# Learning a MazF-family surface one mutation at a time

## The starting design and how it sits

The target is a putative transcriptional modulator of MazE/toxin, MazF, from Nitrososphaerota, and the sequence shown may be only one domain of it. MazF-family toxins are best known for cutting RNA.

Target sequence: MSSSSSSSYSASQRDIVLVPYPFSDLSQAKYRPAIVISNNTYNRKFKDFIAIPLTSNPNTRDHTIPVTSKEMTSGSLTVASVAKVDKVFSLEQRLVVKRYGQLREDVFDKIRAELIKLIN

Starting binder: DIDILEPLFGEFIRLSREGKSFDEALRRVRELAASYEGEEAAAARRAFERLARQARKFGPERFPKEALDGDIIDEFFSALIREFLRSQ

Predicted starting complex, target first:
Amino acid sequence: MSSSSSSSYSASQRDIVLVPYPFSDLSQAKYRPAIVISNNTYNRKFKDFIAIPLTSNPNTRDHTIPVTSKEMTSGSLTVASVAKVDKVFSLEQRLVVKRYGQLREDVFDKIRAELIKLIN
Amino acid sequence: DIDILEPLFGEFIRLSREGKSFDEALRRVRELAASYEGEEAAAARRAFERLARQARKFGPERFPKEALDGDIIDEFFSALIREFLRSQ
């Protein structure tokens, strides 16, 4: 018998996932797509993952990188987005609602470079 | 399964960017949703209806301009997800 486990998501680096947004204090939960940036050693060891959010605002403000379906190796995004690279957060893997697919590695290299700029 | 919301939301955003009014975009999305069958489609239709009732208070004729503001798109998407999950 095959089994379907819908209660467990295992994060992989560069996954694009739908998550509850952590900054809502008294309001209803907000849901945002996000890119998993933590490496897979971390993701296998801990219940959390580290990510950056996507927004549909195409504003080319500092520390944003365009993300559309063209930037993914698999899956798709409904609305063209940008990654807000400076808005790093962590979340438990079990809170992921859905996986959209995975970001291309060359695009992830740009995110990595932007993160390095932020802490140098 | 939340996947049914993505094409419906995408169509709503597309129509809004073409300059359709909020009510017109919503009507067309309702028609698209009616062509789908199953409990997931019914849940998606209910979520859109609840969101539509909430949004009408805030000036639906202005929605296409505010839909170009990605913060409003993000907020609308988030509310739709929340209503869908609540209706399951």

The binder is a small helical protein of 88 residues. Both the structures and the verdicts below are a prediction model's view of the interface; nothing here was measured in a laboratory.

In the modelled complex, two of the binder's helices do the work. Helix 1 brings Ile2, Asp3, Glu6 and Phe9 to the target. Asp3 and Glu6 form salt bridges with the target's Lys98, Glu6 also hydrogen-bonds to Thr78 and Tyr100, Ile2 lies against Val97 and Lys98, and Phe9 covers Val79. Helix 4 brings a longer row. Ile73 and Asp74 meet the loop and strand around Ser56, Phe77 and Ile81 cover Leu18, Ser78 and Arg82 reach the backbone near Ala29 and Tyr31, and Leu85 rests on Tyr31.

The target surface therefore mixes greasy patches (Leu18, Val79, Val97), an aromatic pair (Tyr31, Tyr100) and positive charges (Lys30, Arg32, Lys98). Each candidate below changes the best design so far and is compared with it.

## Helix 4 across the strands and loops

The first candidate carries F77W, and it is predicted to be damaging. In the best design so far, Phe77 on helix 4 packs against the target's Leu18. With Trp77 the model no longer settles on a confident placement, so no new contacts can be read. Tryptophan is larger than phenylalanine, and the space beside Leu18 may not accommodate it. The starting design remains the reference.

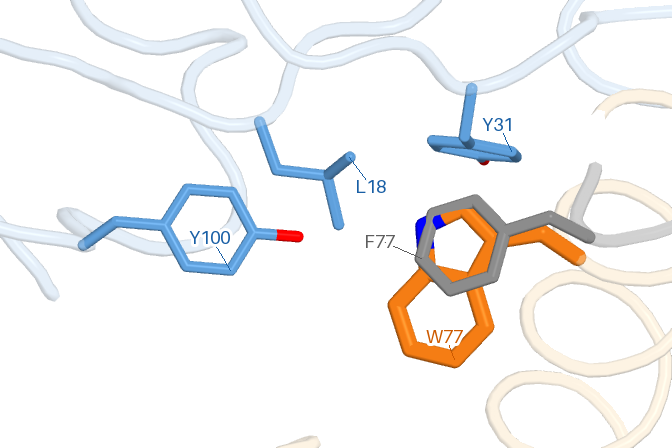
Close-up of F77W with the target's Leu18, Tyr31 and Tyr100; the old side chain is gray, the new one orange and the target's residues blue. In every panel, a dashed line is a polar contact in that particular model; a bond that most other predictions lack is treated as absent in the text.

The next candidate is D74Y, and its predicted affinity decreases sharply. Asp74 is a busy residue: it hydrogen-bonds to the target's Thr55 and Ser56, including the backbone of Ser56, and lies against Arg32. Tyr74 gives no confident placement. A likely reason is that a small, negatively charged side chain is replaced by a bulky neutral one beside polar groups and an arginine. The mutation is not kept.

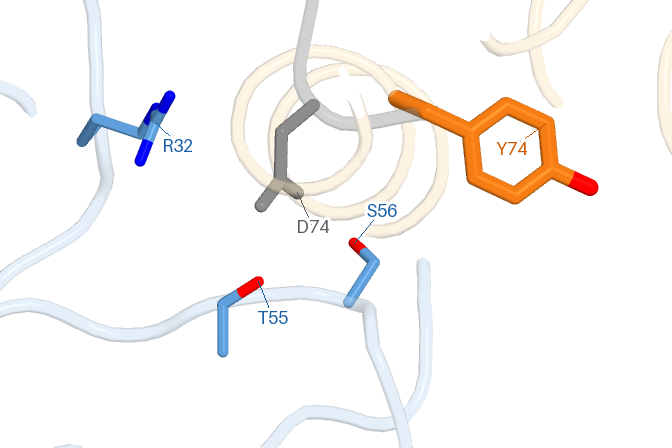
Close-up of D74Y, laid onto the earlier design's pose, with the target's Arg32, Thr55 and Ser56.

D71N comes next, near the start of helix 4, and it is computed to be strongly unfavorable. Asp71 makes only marginal contact with the target's Asn57 at this stage, and Asn71 yields no reliable pose. The swap keeps the size nearly constant but removes the negative charge, so the charge may matter here. Still, so slight a contact does not account for so large a drop.

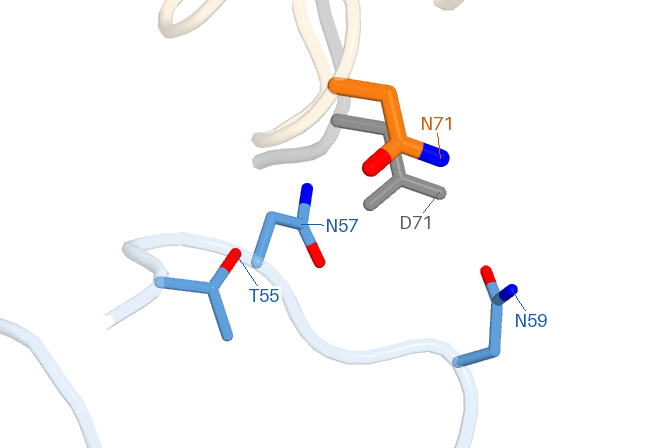
Close-up of D71N with the target's Thr55, Asn57 and Asn59.

With R82L, further along the same helix, computed binding stays about level: the mutation is tolerated. Arg82 packs along the target's Gln28 and its side chain hydrogen-bonds to the backbone of Ala29. Leu82 only grazes Gln28 and cannot make that hydrogen bond. The lost contact seems to be worth little overall, perhaps because this arginine is not paired with an opposite charge. With no gain, the best design so far keeps Arg82.

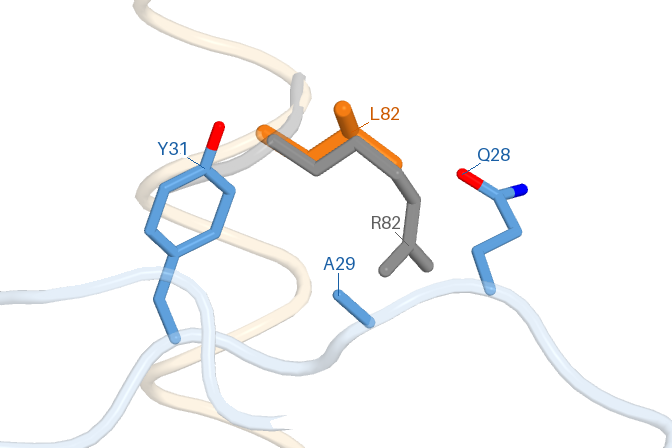
Close-up of R82L with the target's Gln28, Ala29 and Tyr31.

## Helix 1 and its partner helix

F9Y moves to helix 1, and the modelled interaction gets weaker. Phe9 covers the target's Val79, a purely greasy contact. Tyr9 has no confident placement. Tyrosine is phenylalanine plus a polar hydroxyl, and that polarity may be poorly suited to a spot next to valine. Phe9 stays.

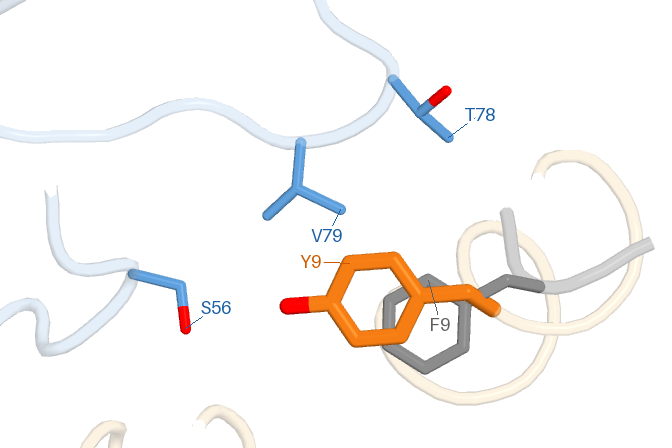
Close-up of F9Y with the target's Ser56, Thr78 and Val79.

D74W returns to the aspartate of helix 4, and it is predicted to be severely damaging. The contacts at stake are the same as before: hydrogen bonds to Thr55 and Ser56, and packing that includes Arg32. Trp74 leaves the model without a dependable pose. Like tyrosine, tryptophan is large and uncharged, which fits the idea that this site wants something small and acidic.

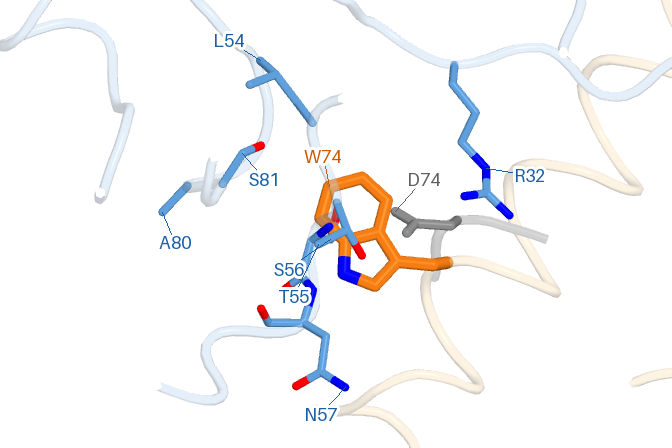
Close-up of D74W, laid onto the earlier design's pose, with the target's Arg32, Leu54, Thr55, Ser56, Asn57, Ala80 and Ser81.

The following candidate joins two mutations in the first turns of helix 1, I2E/E6N, and its predicted affinity falls steeply. Ile2 packs on the target's Val97 and Lys98; Glu6 bridges to Lys98 and hydrogen-bonds to Thr78 and Tyr100. Neither replacement is placed confidently. Together they remove a greasy side chain beside Val97 and a negative charge beside Lys98, either of which could hurt. The pair does not reveal which matters more.

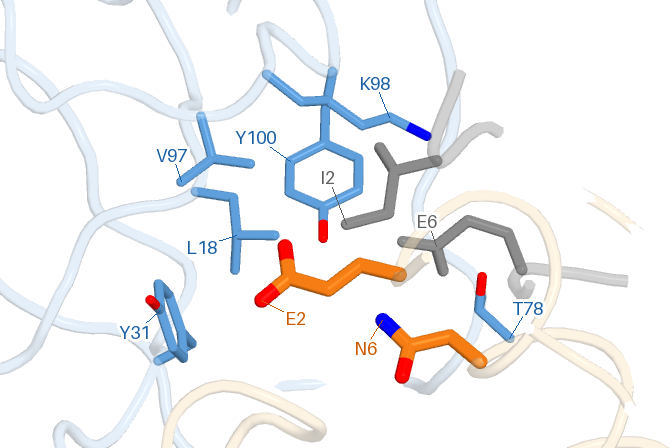
Close-up of I2E/E6N, laid onto the earlier design's pose, with the target's Leu18, Tyr31, Thr78, Val97, Lys98 and Tyr100.

P7E, also on helix 1, is predicted to be advantageous. Neither Pro7 nor Glu7 holds a steady contact with the target, and the neighboring Glu6 even loses its hydrogen bond to Thr78. The contacts therefore do not explain the gain. One tentative inference is that an extra negative charge suits a target surface rich in lysine and arginine, even without touching it. The best design so far now carries P7E.

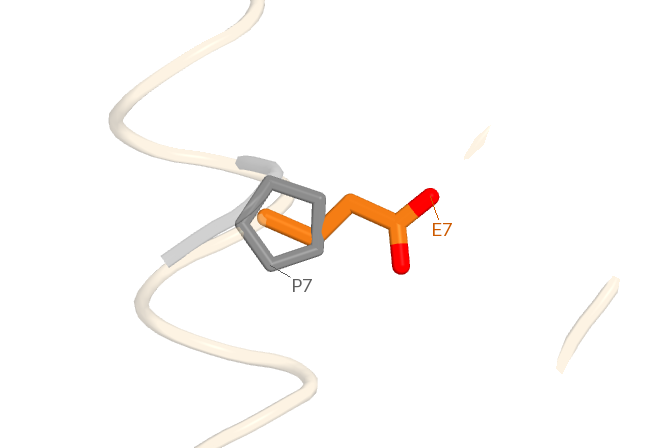
Close-up of P7E, where no target residue is close enough to be drawn.

## The core of helix 4 and the binder's first residue

E75V/F77Y is built on that new reference, and computed binding drops heavily. Glu75 forms salt bridges with the target's Lys30 and Arg32, while Phe77 packs on Leu18. Neither Val75 nor Tyr77 has a confident pose. Valine cannot offer the lost charge, and tyrosine brings polarity to a greasy contact, so both changes are plausible culprits. Their shares cannot be separated.

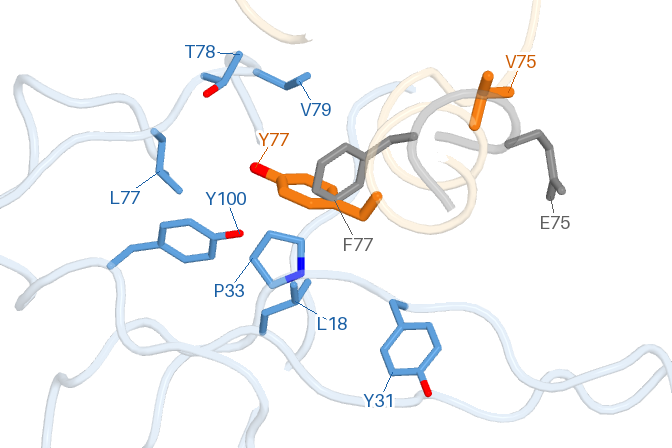
Close-up of E75V/F77Y with the target's Leu18, Tyr31, Pro33, Leu77, Thr78, Val79 and Tyr100.

D1G alters the binder's very first residue, and it is tolerated, with no clear change in predicted affinity. Asp1 has no steady contact with the target and neither does Gly1. Ile2 next door no longer packs on Lys98, but the verdict hardly registers it. A residue that does not touch the target may simply have little to lose. The mutation is not carried forward.

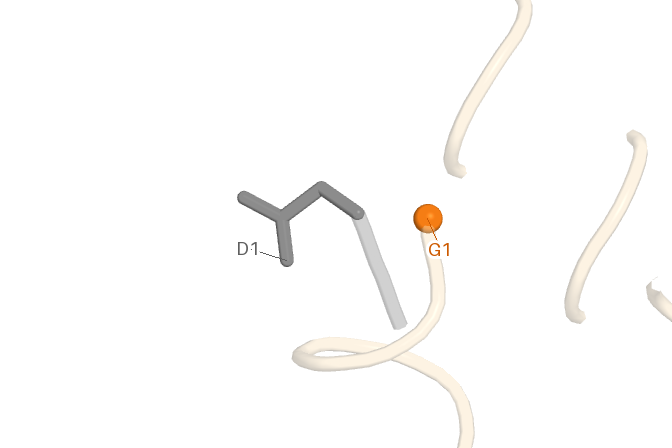
Close-up of D1G, with the old binder laid onto the new pose; no target residue is close enough to be drawn.

E40Q/F77L combines a position on helix 3 with the familiar phenylalanine, and the modelled interaction weakens. Residue 40 has no steady target contact before or after. Leu77 loses the hold on Leu18 that Phe77 had, and Arg82 stops packing on Tyr31. Leucine is greasy but smaller and lacks the ring, which may leave Leu18 poorly covered. That makes F77L the likelier cause, though the pair does not prove it.

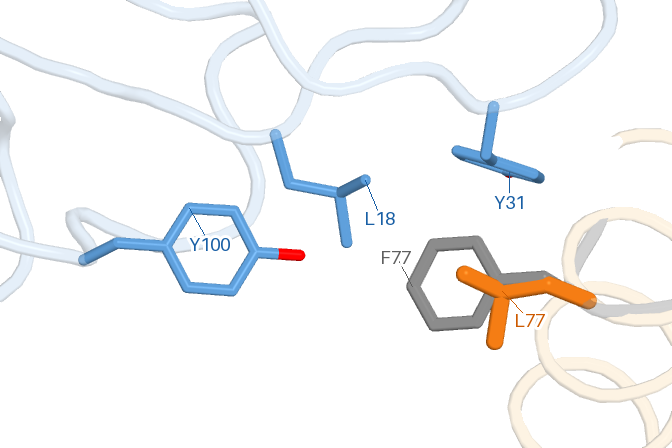
Close-up of F77L, from the candidate E40Q/F77L, with the target's Leu18, Tyr31 and Tyr100.

S78Q is computed to be highly unfavorable. Ser78 packs on the target's Lys30, and its side chain hydrogen-bonds to the backbone of Tyr31. Gln78 is still polar, but the model finds no confident place for it. Its greater length may be the problem in a spot that serine fills closely.

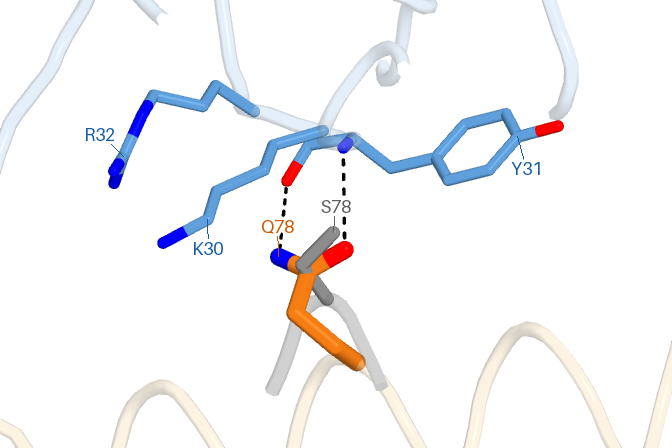
Close-up of S78Q with the target's Lys30, Tyr31 and Arg32.

F9L/S78A changes both helices at once, and predicted affinity goes down by a large margin. Phe9 packs on Thr78 and Val79, and Ser78 holds the contacts just described. Neither new side chain is confidently placed. Leucine is smaller than phenylalanine, and alanine has no hydroxyl with which to hydrogen-bond. Both losses are plausible, but the combination cannot rank them.

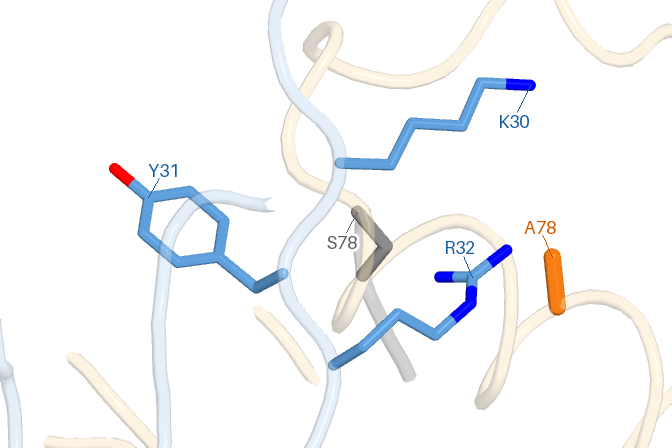
Close-up of S78A, from the candidate F9L/S78A, laid onto the earlier design's pose, with the target's Lys30, Tyr31 and Arg32.

## Outlying positions and the ends of the two helices

R17E/P64S pairs a position far along helix 1 with one in a loop, and computed binding goes up. Arg17 only brushes the target's Val79, Glu17 has no steady contact, and residue 64 touches nothing in either version. Elsewhere, Leu85 now packs on Val97, while Ile2 lets go of Lys98. Exchanging a positive charge for a negative one may suit this basic target, but the two mutations were not tested apart. Both join P7E in the best design so far.

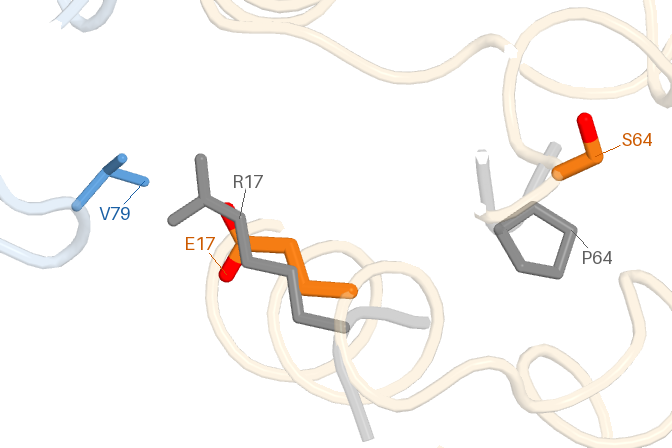
Close-up of R17E/P64S with the target's Val79.

D71E is predicted to be damaging. In this reference Asp71 hydrogen-bonds to Asn57 and packs on it; Glu71 scarcely reaches it, although Ile2 regains its packing on Lys98. The negative charge is preserved, so the longer side chain may be what fits badly.

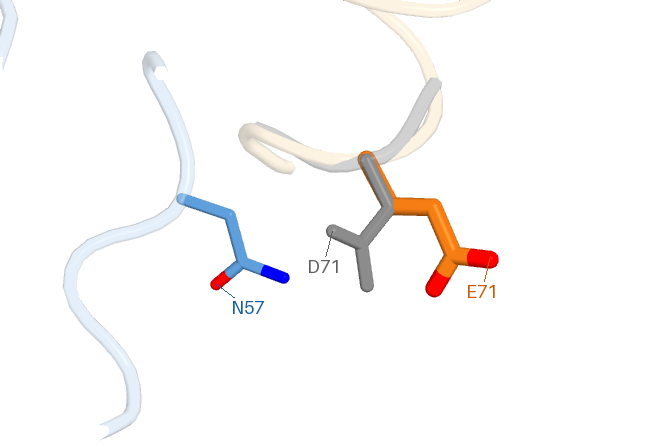
Close-up of D71E with the target's Asn57.

E6Q lowers predicted affinity. Gln6 keeps the hydrogen bond and packing with Tyr100 and adds a hydrogen bond to Thr78, but the salt bridge with Lys98 is gone. Ile2 gains packing on Lys98, while Leu85 loses Val97. Since glutamine is nearly the same size as glutamate, the missing charge is the likeliest reason.

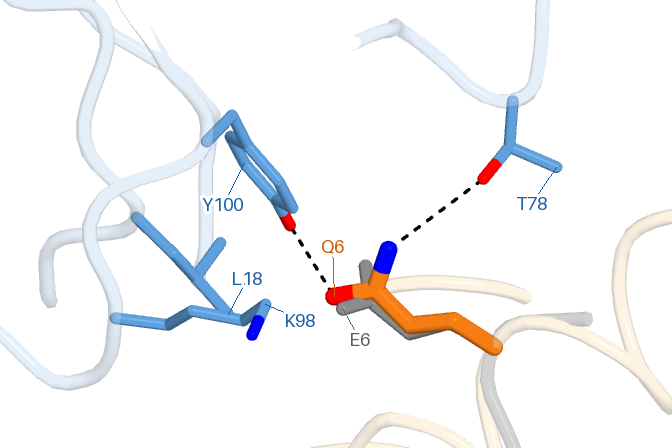
Close-up of E6Q with the target's Leu18, Thr78, Lys98 and Tyr100.

I2W is computed to be strongly unfavorable, even though the local contacts look better. Ile2 only skims Leu18, Val97 and Lys98, whereas Trp2 packs on all three. Meanwhile Asp74 loses packing on Thr55 and Leu85 loses Val97. The larger side chain may cost more elsewhere than it earns locally, but the contacts explain the size of the drop only in part.

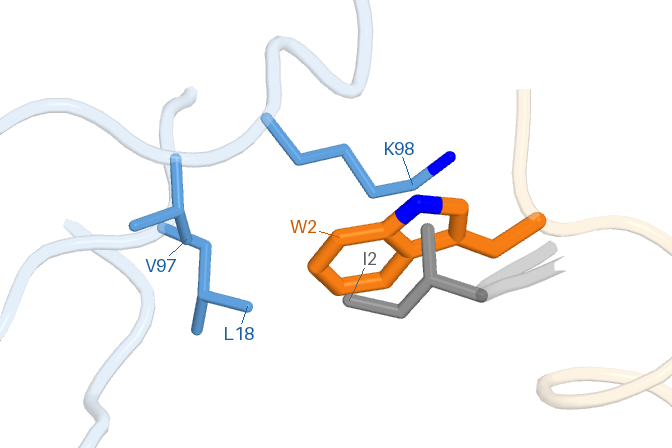
Close-up of I2W with the target's Leu18, Val97 and Lys98.

The overall best is therefore the starting design with P7E/R17E/P64S, and its predicted affinity is far better than the start's.

Final binder: DIDILEELFGEFIRLSEEGKSFDEALRRVRELAASYEGEEAAAARRAFERLARQARKFGPERFSKEALDGDIIDEFFSALIREFLRSQ

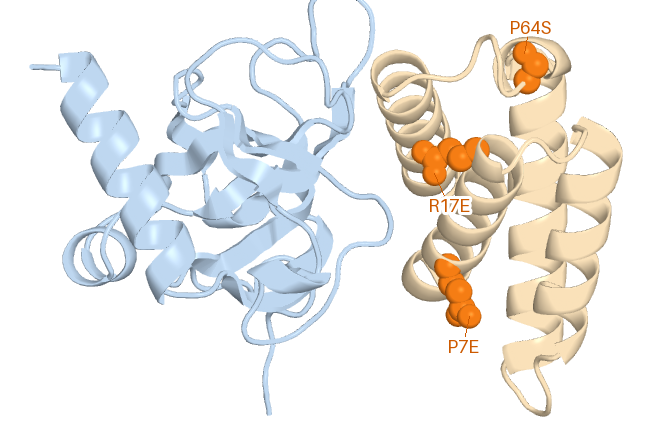
The whole final complex, with the target pale blue, the binder pale orange and the side chains that differ from the start shown as orange spheres.

## What this target wants from a binder

The predictions favor acidic side chains facing the target's basic residues. Glu6 is the clearest case on helix 1: removing only its charge weakens the modelled interaction with Lys98. On helix 4, Asp74 should stay small and acidic beside Thr55, Ser56 and Arg32, since both bulky aromatics fare very badly. Asp71, facing Asn57, appears to need both its charge and its short length. Glu75 probably matters for Lys30 and Arg32, but it was changed only together with Phe77.

The greasy contacts call for a close fit. Phenylalanine is favored at position 77 over Leu18: tryptophan is worse on its own, and tyrosine and leucine do poorly in combinations. Phenylalanine is likewise favored at position 9 near Val79, where a tyrosine hydroxyl hurts and leucine was tested only alongside another change. Ile2 is best left alone, because extra bulk there is costly despite added contact. Ser78 suits its tight, polar site near Lys30 and Tyr31; glutamine is strongly disfavored, and alanine is suspect but untested alone.

Positions 1 and 82 are more forgiving, at least for the single changes tried. Away from direct contact, added negative charge may help, as P7E suggests and R17E/P64S permits, though neither gain is explained by contacts. What to avoid, on these predictions, is bulk at snug sites, neutral replacements for key acids, and the assumption that more contact always means stronger binding.